# Mutating a nanobody against Thalassotalea DnaJ

How do you cover a surface that is oily and charged at the same time? On the molecular chaperone DnaJ from an unclassified Thalassotalea, the site in question ran across a helix and several strands, with nonpolar side chains lying among acidic and basic ones. A binder had to bury the former without stranding the latter away from water. Every structure and binding outcome described here came from computation, and none from experiment.

Target sequence (possibly a single domain): MKKLIPIPLLFSCVIPICFANNSIGFDSVADALSSLKEKQGTSFRTYSGWTVVNYTEDNYFVLWSFTPKSHAAHPSAIKRVLIENGNRFFINSSTLCQAEQQACEQLKTQIRNSNNDIYKVMDGDLSG

Starting nanobody: EVQLVESGGGLVQAGGSLRLSCVASGIHKINLFMAWYRQPPGNERDWVATISYWRERYADSVKGRFTVSRDNAKNTLYLQMNSLEPEDTATYYCWDPITYIWGQGTLVTVSS

The two are predicted to dock like this:
């Protein structure tokens, strides 16, 4: 004896649109890197296993950094959108970190410090 | 592994000129945001110049004498130093503020 329960389907989220957090615009670090490899007008650079990708988009300079395998927070992707409008310089940065929470927190501190150093050189801070 | 390698330092008399180079080794490329620093003997490291996507900036002490440039095809950052003075004596370093990589330095000695 089988009991049929009619359940009305509401207009609800049948599409998984919650990708993510993603302020970097991708669900995973691997997807971001694959997409950038297909993107025209990018310049790729590697240092100590880090992959750095840059390009321009409208009036913005976009800089991506990808952790090396040796980094405690690997895999992670950092997107920086760098904006200059005359006398002012801004960095909008977003991070997708796919590692343990403590390693991800340490990475966020590293990125904040790096952003501060970029501000110093871009704004002409002579203290070094 | 990535290295930034400075070259072009040496001994020069006051009033002379040198051109320093900074090359990323291996498959790595010079970033679009790069800086030159210098460390005089016994002193702290001082900012000299920055080249960015938008512009070039200079410390007041070198404006008009030094010019930063880059050649992307050669993967090389340059510092042209003219009208050198004894106070320009220092080890000169290139620096990538985005990746935090420093070069090993090249010594410039300006004699009177």
């Amino acid at each position: 004896m089988k009991k049929l329960i009619p359940i009305p389907l509401l207009f609800s989220c049948v599409i998984p649109i919650c990708f993510a957090n993603n302020s970097i615009g991708f669900d995973s670090v691997a997807d971001a890197l694959s997409s950038l490899k297909e993107k025209q007008g990018t310049s790729f650079r590697t240092y100590s296993g880090w992959t750095v990708v840059n390009y321009t988009e409208d009036n913005y300079f976009v800089l991506w950094s990808f952790t090396p395998k040796s980094h405690a927070a690997h895999p992670s992707a950092i997107k920086r959108v760098l904006i200059e409008n005359g006398n002012r310089f801004f960095i909008n940065s977003s991070t997708l970190c796919q590692a343990e929470q403590q390693a991800c927190e340490q990475l966020k501190t590293q990125i904040r410090n790096s952003n501060n150093d970029i501000y110093k050189v871009m704004d002409g801070d002579l203290s070094g | 592994e990535v290295q930034l390698v400075e070259s072009g330092g040496g001994l020069v008399q006051a009033g002379g000129s040198l051109r320093l180079s900074c090359v990323a080794s291996g498959i790595h490329k010079i970033n679009l945001f790069m800086a030159w620093y210098r460390q005089p003997p016994g002193n702290e490291r001082d900012w000299v110049a920055t080249i960015s996507y938008w512009r070039e900036r200079y410390a007041d002490s070198v404006k008009g004498r030094f010019t930063v440039s880059r050649d992307n095809a050669k993967n090389t950052l340059y510092l042209q130093m003219n009208s050198l003075e004894p106070e320009d004596t220092a080890t000169y370093y290139c620096w990538d503020p985005i990746t935090y990589i420093w070069g090993q330095g090249t010594l410039v000695t300006v004699s009177s």

Numbering is sequential along each chain, rather than by an antibody scheme. Each step mutated the working design, meaning the best nanobody so far, and was compared with it.

## Step 1: I30V + Y53L

The pair brought a predicted loss. In CDR1, Ile30 had only grazed the target's Arg45, while Tyr53 in CDR2 had rested on its Thr56. Both replacements were smaller and nonpolar, but the variant could not be placed reliably, so the responsible mutation remained unclear.

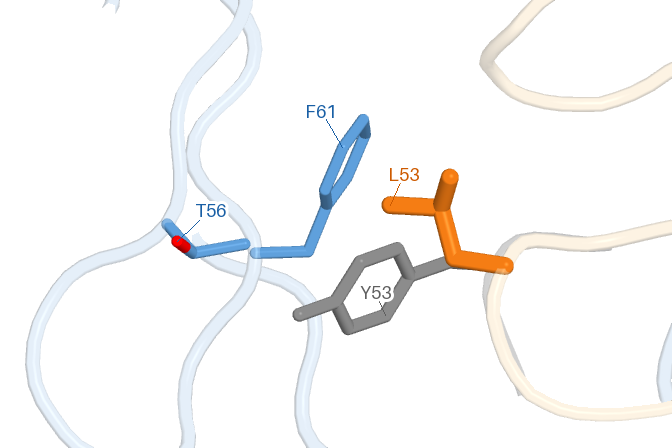
Y53L overlaid on the earlier pose near Thr56 and Phe61, with the old side chain gray, the new one orange and target residues blue. Dashes in these pictures mark polar contacts in a single prediction; the text follows the consensus of the predictions, so the two can differ.

## Step 2: K29W + I98E

This variant scored below the working design. The backbone of CDR1's Lys29 had hydrogen-bonded to the target's Arg45, and Ile98 in CDR3 had lain against its Leu63. No dependable pose emerged. Putting a carboxylate beside leucine was plausibly costly, though the bulky tryptophan may also have interfered.

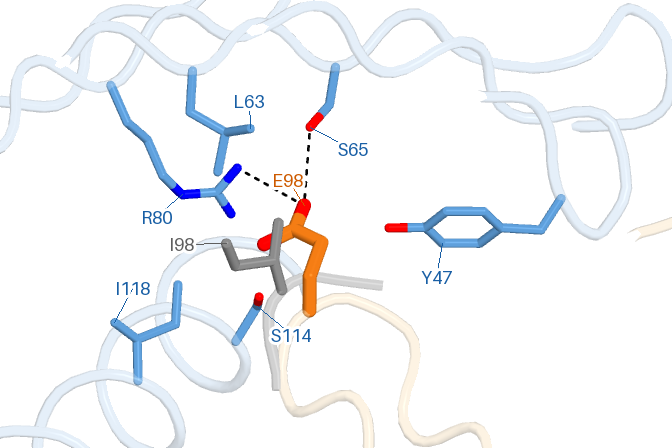
I98E with surrounding target residues, including Tyr47, Leu63 and Arg80.

## Step 3: F33N

Predicted binding was weaker with F33N. The ring of Phe33, in CDR1, had sat against the target's Phe61, Leu82 and Met122, bridging strands and helix. The variant's placement was uncertain, but a small polar amide would probably cover that oily patch poorly.

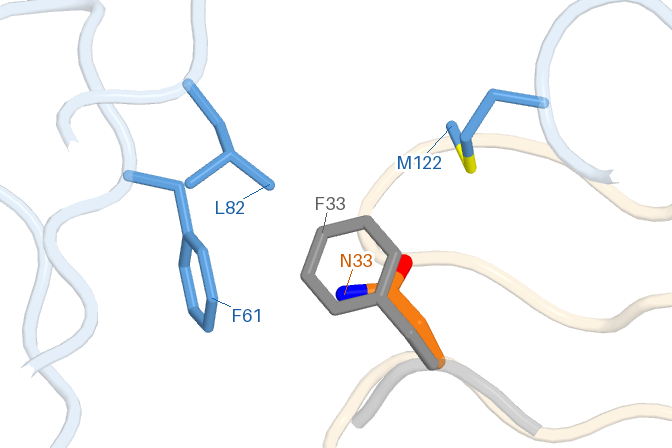
F33N superimposed on the earlier pose beside target Phe61, Leu82 and Met122.

## Step 4: F33R + Y53S

The calculation disfavored these mutations, and the model settled on no clear binding mode. Arginine brought a charge to the nonpolar patch that Phe33 had covered, and serine removed the ring that had met the target's Thr56. Either could have hurt.

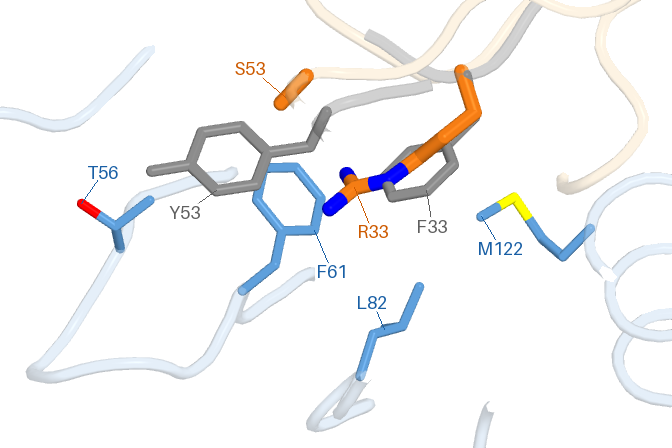
F33R + Y53S overlaid on the earlier pose, with target Thr56, Phe61, Leu82 and Met122.

## Step 5: T50R + Y100F

By the model, this variant was less likely to bind. Thr50 in CDR2 had touched Val121 on the target helix, while Tyr100 in CDR3 had leaned on Ser114 and Asp117 and hydrogen-bonded to the latter. Arginine may have crowded the valine, and phenylalanine lacked the hydroxyl for that bond. With no trustworthy pose, both explanations stayed tentative.

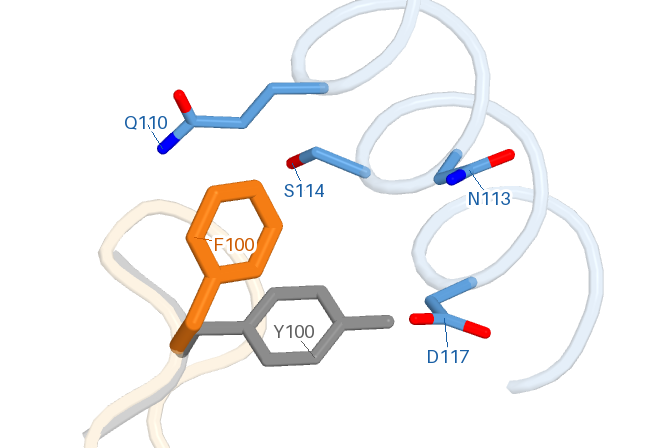
Y100F laid onto the earlier pose near target Ser114 and Asp117.

## Step 6: L32P

Predicted binding was essentially unchanged, and the working design kept its leucine. Leu32 in CDR1 had contacted the target's Phe61, whereas proline only brushed its Asn54. The leucine contact therefore seemed dispensable, in contrast to that of neighboring Phe33.

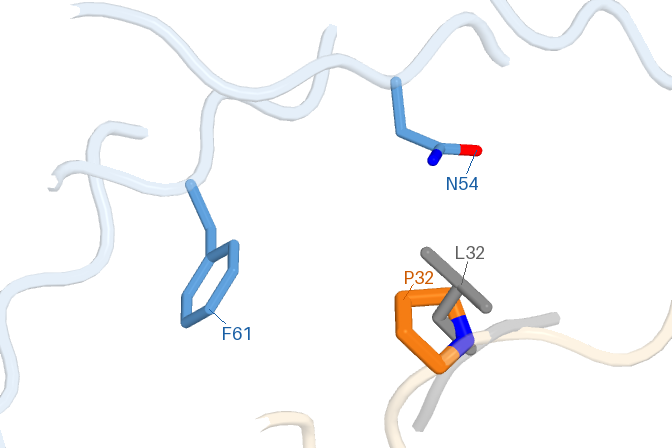
L32P beside target Asn54 and Phe61.

## Step 7: D96G + T99S

Together these CDR3 mutations gave a predicted loss. Asp96 had formed a salt bridge with the target's Arg45, and Thr99 had touched its Tyr47. The variant's pose was unreliable. Glycine removed the charge and may have loosened the loop, while serine gave up a methyl group, and their effects could not be separated.

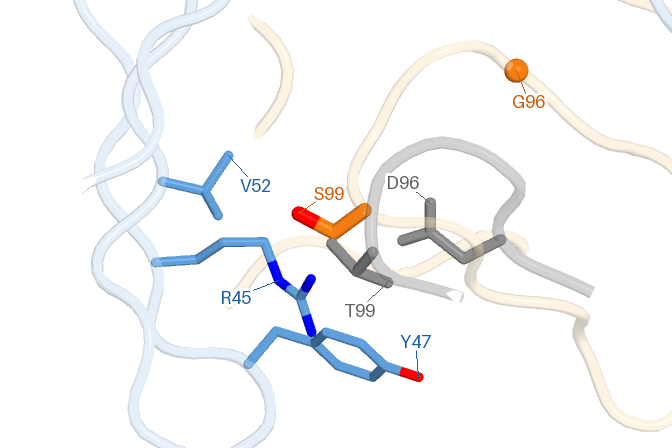
D96G + T99S near target Arg45, Tyr47 and Val52.

## Step 8: F33K

Lysine here scored below the working design, again without a convincing pose. Its hydrocarbon stem apparently could not replace the ring against the target's Phe61, Leu82 and Met122. As with asparagine and arginine, the likely problem was a polar group in a nonpolar setting.

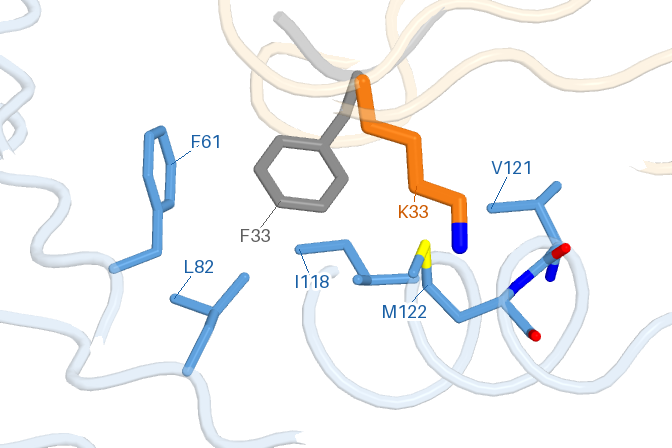
F33K superimposed on the earlier pose among target Phe61, Leu82, Ile118, Val121 and Met122.

## Step 9: Y53I + P97M

This pair produced a large predicted gain and became the working design. Pro97 in CDR3 had reached only Val121 on the target helix, but methionine extended across Ile118, Val121 and Met122. Ile53 met the target's Phe61, where tyrosine had met Thr56. The nanobody's Trp47 also picked up Val121, and its Ile98 picked up Phe61.

Fuller burial of nonpolar surface was the likely explanation, although neither mutation was tried alone. The similar Leu53 had been part of a predicted loss in step 1, so an aliphatic residue at 53 was no guarantee.

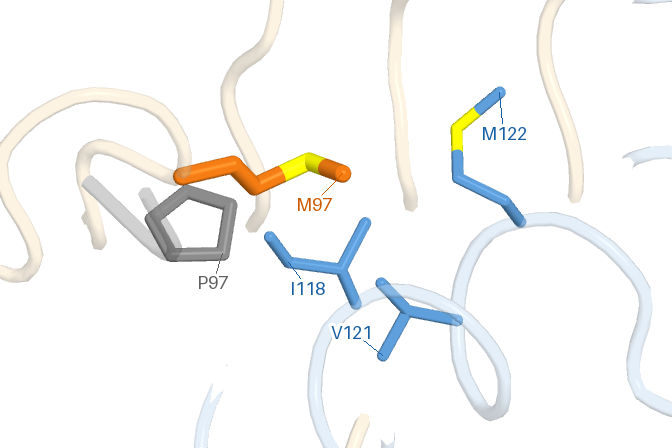
P97M against target Ile118, Val121 and Met122.

## Step 10: R55H + I98Y

Predicted binding was much weaker, and the complex could not be modelled with confidence. Arg55 in CDR2 had made a salt bridge with the target's Glu84, which a shorter, mostly neutral histidine would struggle to keep. Ile98 had fitted against the target's Phe61 and Leu63, where tyrosine may have been too bulky.

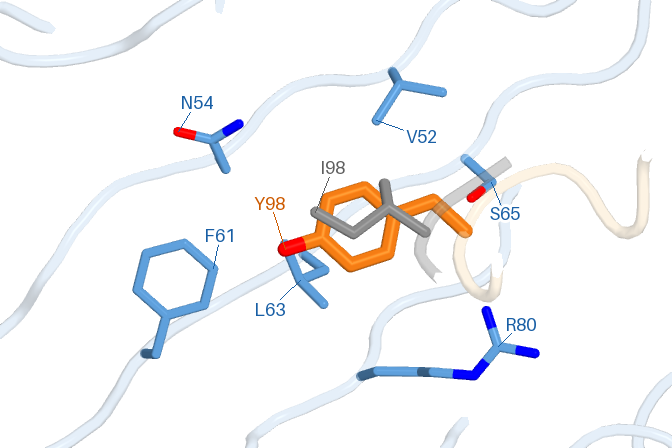
I98Y with nearby target residues, including Val52, Phe61 and Leu63.

## Step 11: R55I

On its own, R55I scored far below the working design. No reliable pose was found, but isoleucine could not have preserved the salt bridge to the target's Glu84. Together with the histidine variant, this suggested that the position needed a long, positively charged side chain.

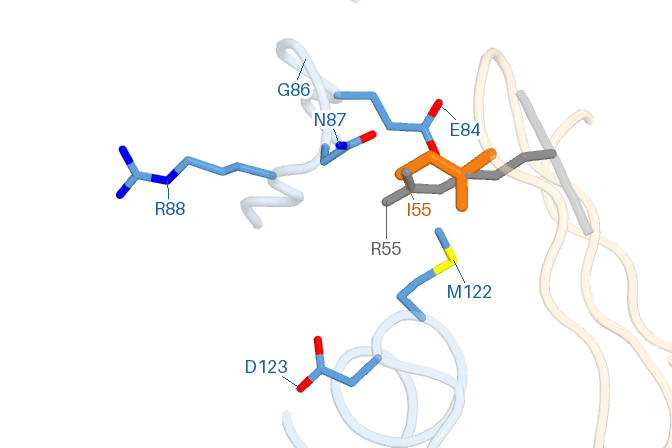
R55I near target Glu84, Asn87 and Asp123.

## Step 12: L32K + T99I

The calculation favored this combination, and both mutations were carried forward. Thr99 had touched only Tyr47 on the target, whereas isoleucine also reached Arg45 and Val52. Lys32 traded leucine's contact with the target's Phe61 for glancing ones with Thr56 and Phe61. Elsewhere, the nanobody's Trp95 gained Ile118, and its Asn31 lost a hydrogen bond to Arg45.

The broader nonpolar contact at 99 seemed the likelier cause, given the tolerance for proline at 32, but no variant isolated it.

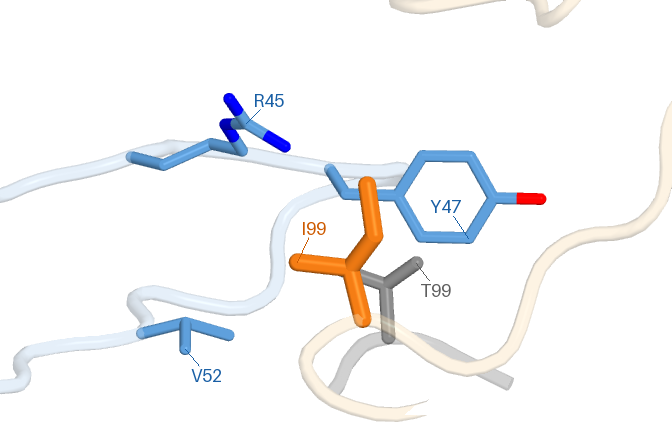
T99I beside target Arg45, Tyr47 and Val52.

## Step 13: H28F + R57N

These mutations made the nanobody less likely to bind, by the model. Arg57 in CDR2 had lain along the target's Met122 and Asp123 and hydrogen-bonded to the Met122 backbone. The shorter asparagine only skimmed that region. Position 28 in CDR1 stayed marginal, shifting from the target's Arg45 to Thr46.

The nanobody's Asn31 regained its bond to Arg45, but Glu1 lost one to the Ser48 backbone and Trp95 left Ile118. Reduced reach at 57 may have contributed to the result.

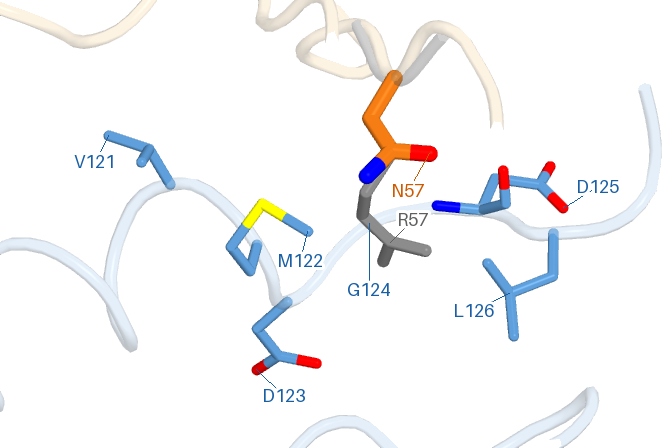
R57N near target Val121, Met122, Asp123 and Gly124.

## Step 14: T50D

A large predicted loss followed from T50D. Thr50 had both nestled against the target's Val121 and hydrogen-bonded to its backbone, while aspartate hardly reached it. Framework residues Tyr37 and Trp47 also lost Val121, and CDR2's Ser52 lost Met122. New CDR1 contacts with the target's Arg45 and Phe61 did not compensate.

A charge beside the valine probably disturbed packing along the helix, which would also fit the earlier arginine variant.

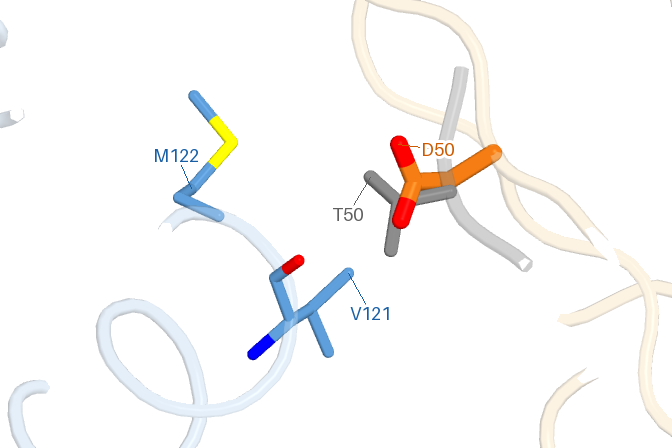
T50D next to target Val121 and Met122.

## Step 15: I98L

Predicted binding was stronger with leucine, which joined the working design. It met the same target residues as isoleucine, Phe61 and Leu63, and the nanobody's Lys29 lost its backbone hydrogen bond to Arg45. The contacts therefore did not explain the gain. Moving the branch point may simply have improved the fit.

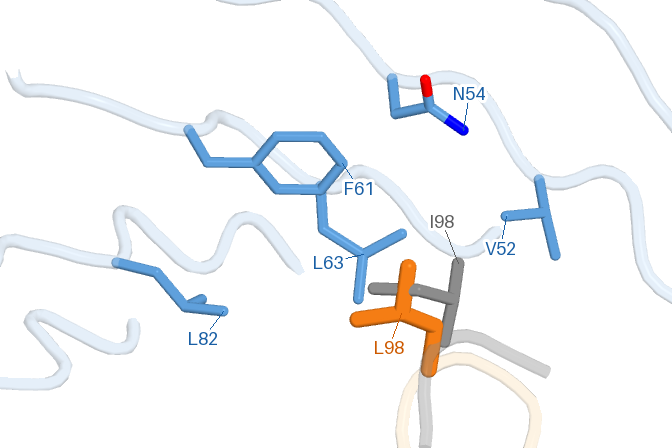
I98L among target residues including Phe61, Leu63 and Leu82.

## Step 16: W54Q + I99E

This variant scored below the working design. Trp54 in CDR2 had spread over the target's Phe61, Leu82, Ile83, Glu84, Phe89 and Met122. Glutamine kept only Glu84, to which it formed hydrogen bonds. Glu99 retained the target's Val52 and made a salt bridge with Arg45, but gave up Tyr47.

The nanobody's Val2, His28 and Lys29 gained contacts with Arg45, while Ile53 left Phe61 and Trp95 left Ile118. The new polar bonds apparently could not repay the lost nonpolar burial.

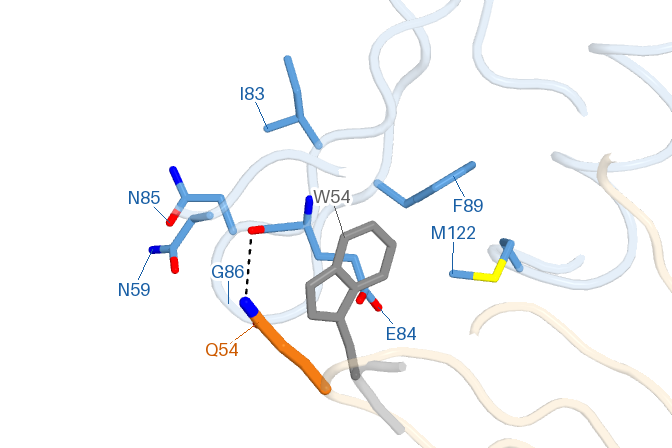
W54Q with surrounding target residues, including Ile83, Glu84, Phe89 and Met122.

## The resulting design

The best design overall came from step 15 and carried L32K + Y53I + P97M + I98L + T99I. Its predicted binding was far stronger than that of the start, and its interface was modelled with confidence.

Final nanobody: EVQLVESGGGLVQAGGSLRLSCVASGIHKINKFMAWYRQPPGNERDWVATISIWRERYADSVKGRFTVSRDNAKNTLYLQMNSLEPEDTATYYCWDMLIYIWGQGTLVTVSS

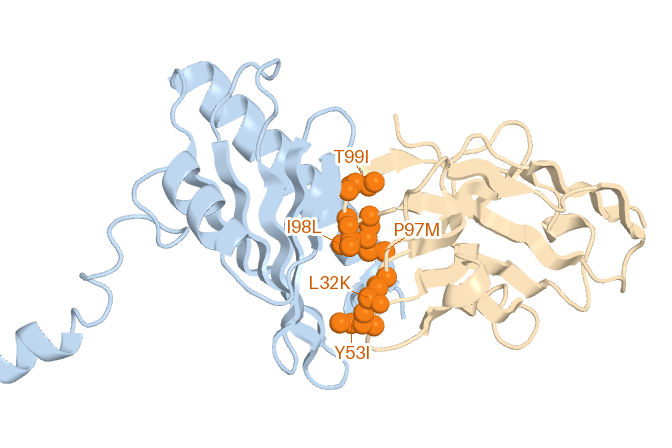
The whole final complex, with the target pale blue, the nanobody pale orange and side chains that differ from the start as orange spheres.

## What this target wants from a binder

The predictions favored a continuous nonpolar cover over helix and strands. The nanobody's aromatic Phe33 and Trp54 covered the target's Phe61, Leu82 and Met122, while Trp95 and Met97 lay along Ile118 and Val121. Leucine was preferred at 98, against Phe61 and Leu63. Isoleucines at 53 and 99 met Phe61 and the Tyr47/Val52 patch respectively, though each arrived with a second mutation, as did Met97.

Among polar residues, the calculation favored keeping Arg55 opposite the target's Glu84 and the small, neutral Thr50 against Val121. Support for Arg57 at the helix end and Tyr100 beside Asp117 came only from paired mutations. Position 32 appeared tolerant.

The model disfavored polar or charged residues at 33, charge at 50 and removal of the charge at 55. Variants with glutamate or tyrosine at 98 also scored lower, as did the one that traded nonpolar coverage at 54 and 99 for hydrogen bonds and a salt bridge.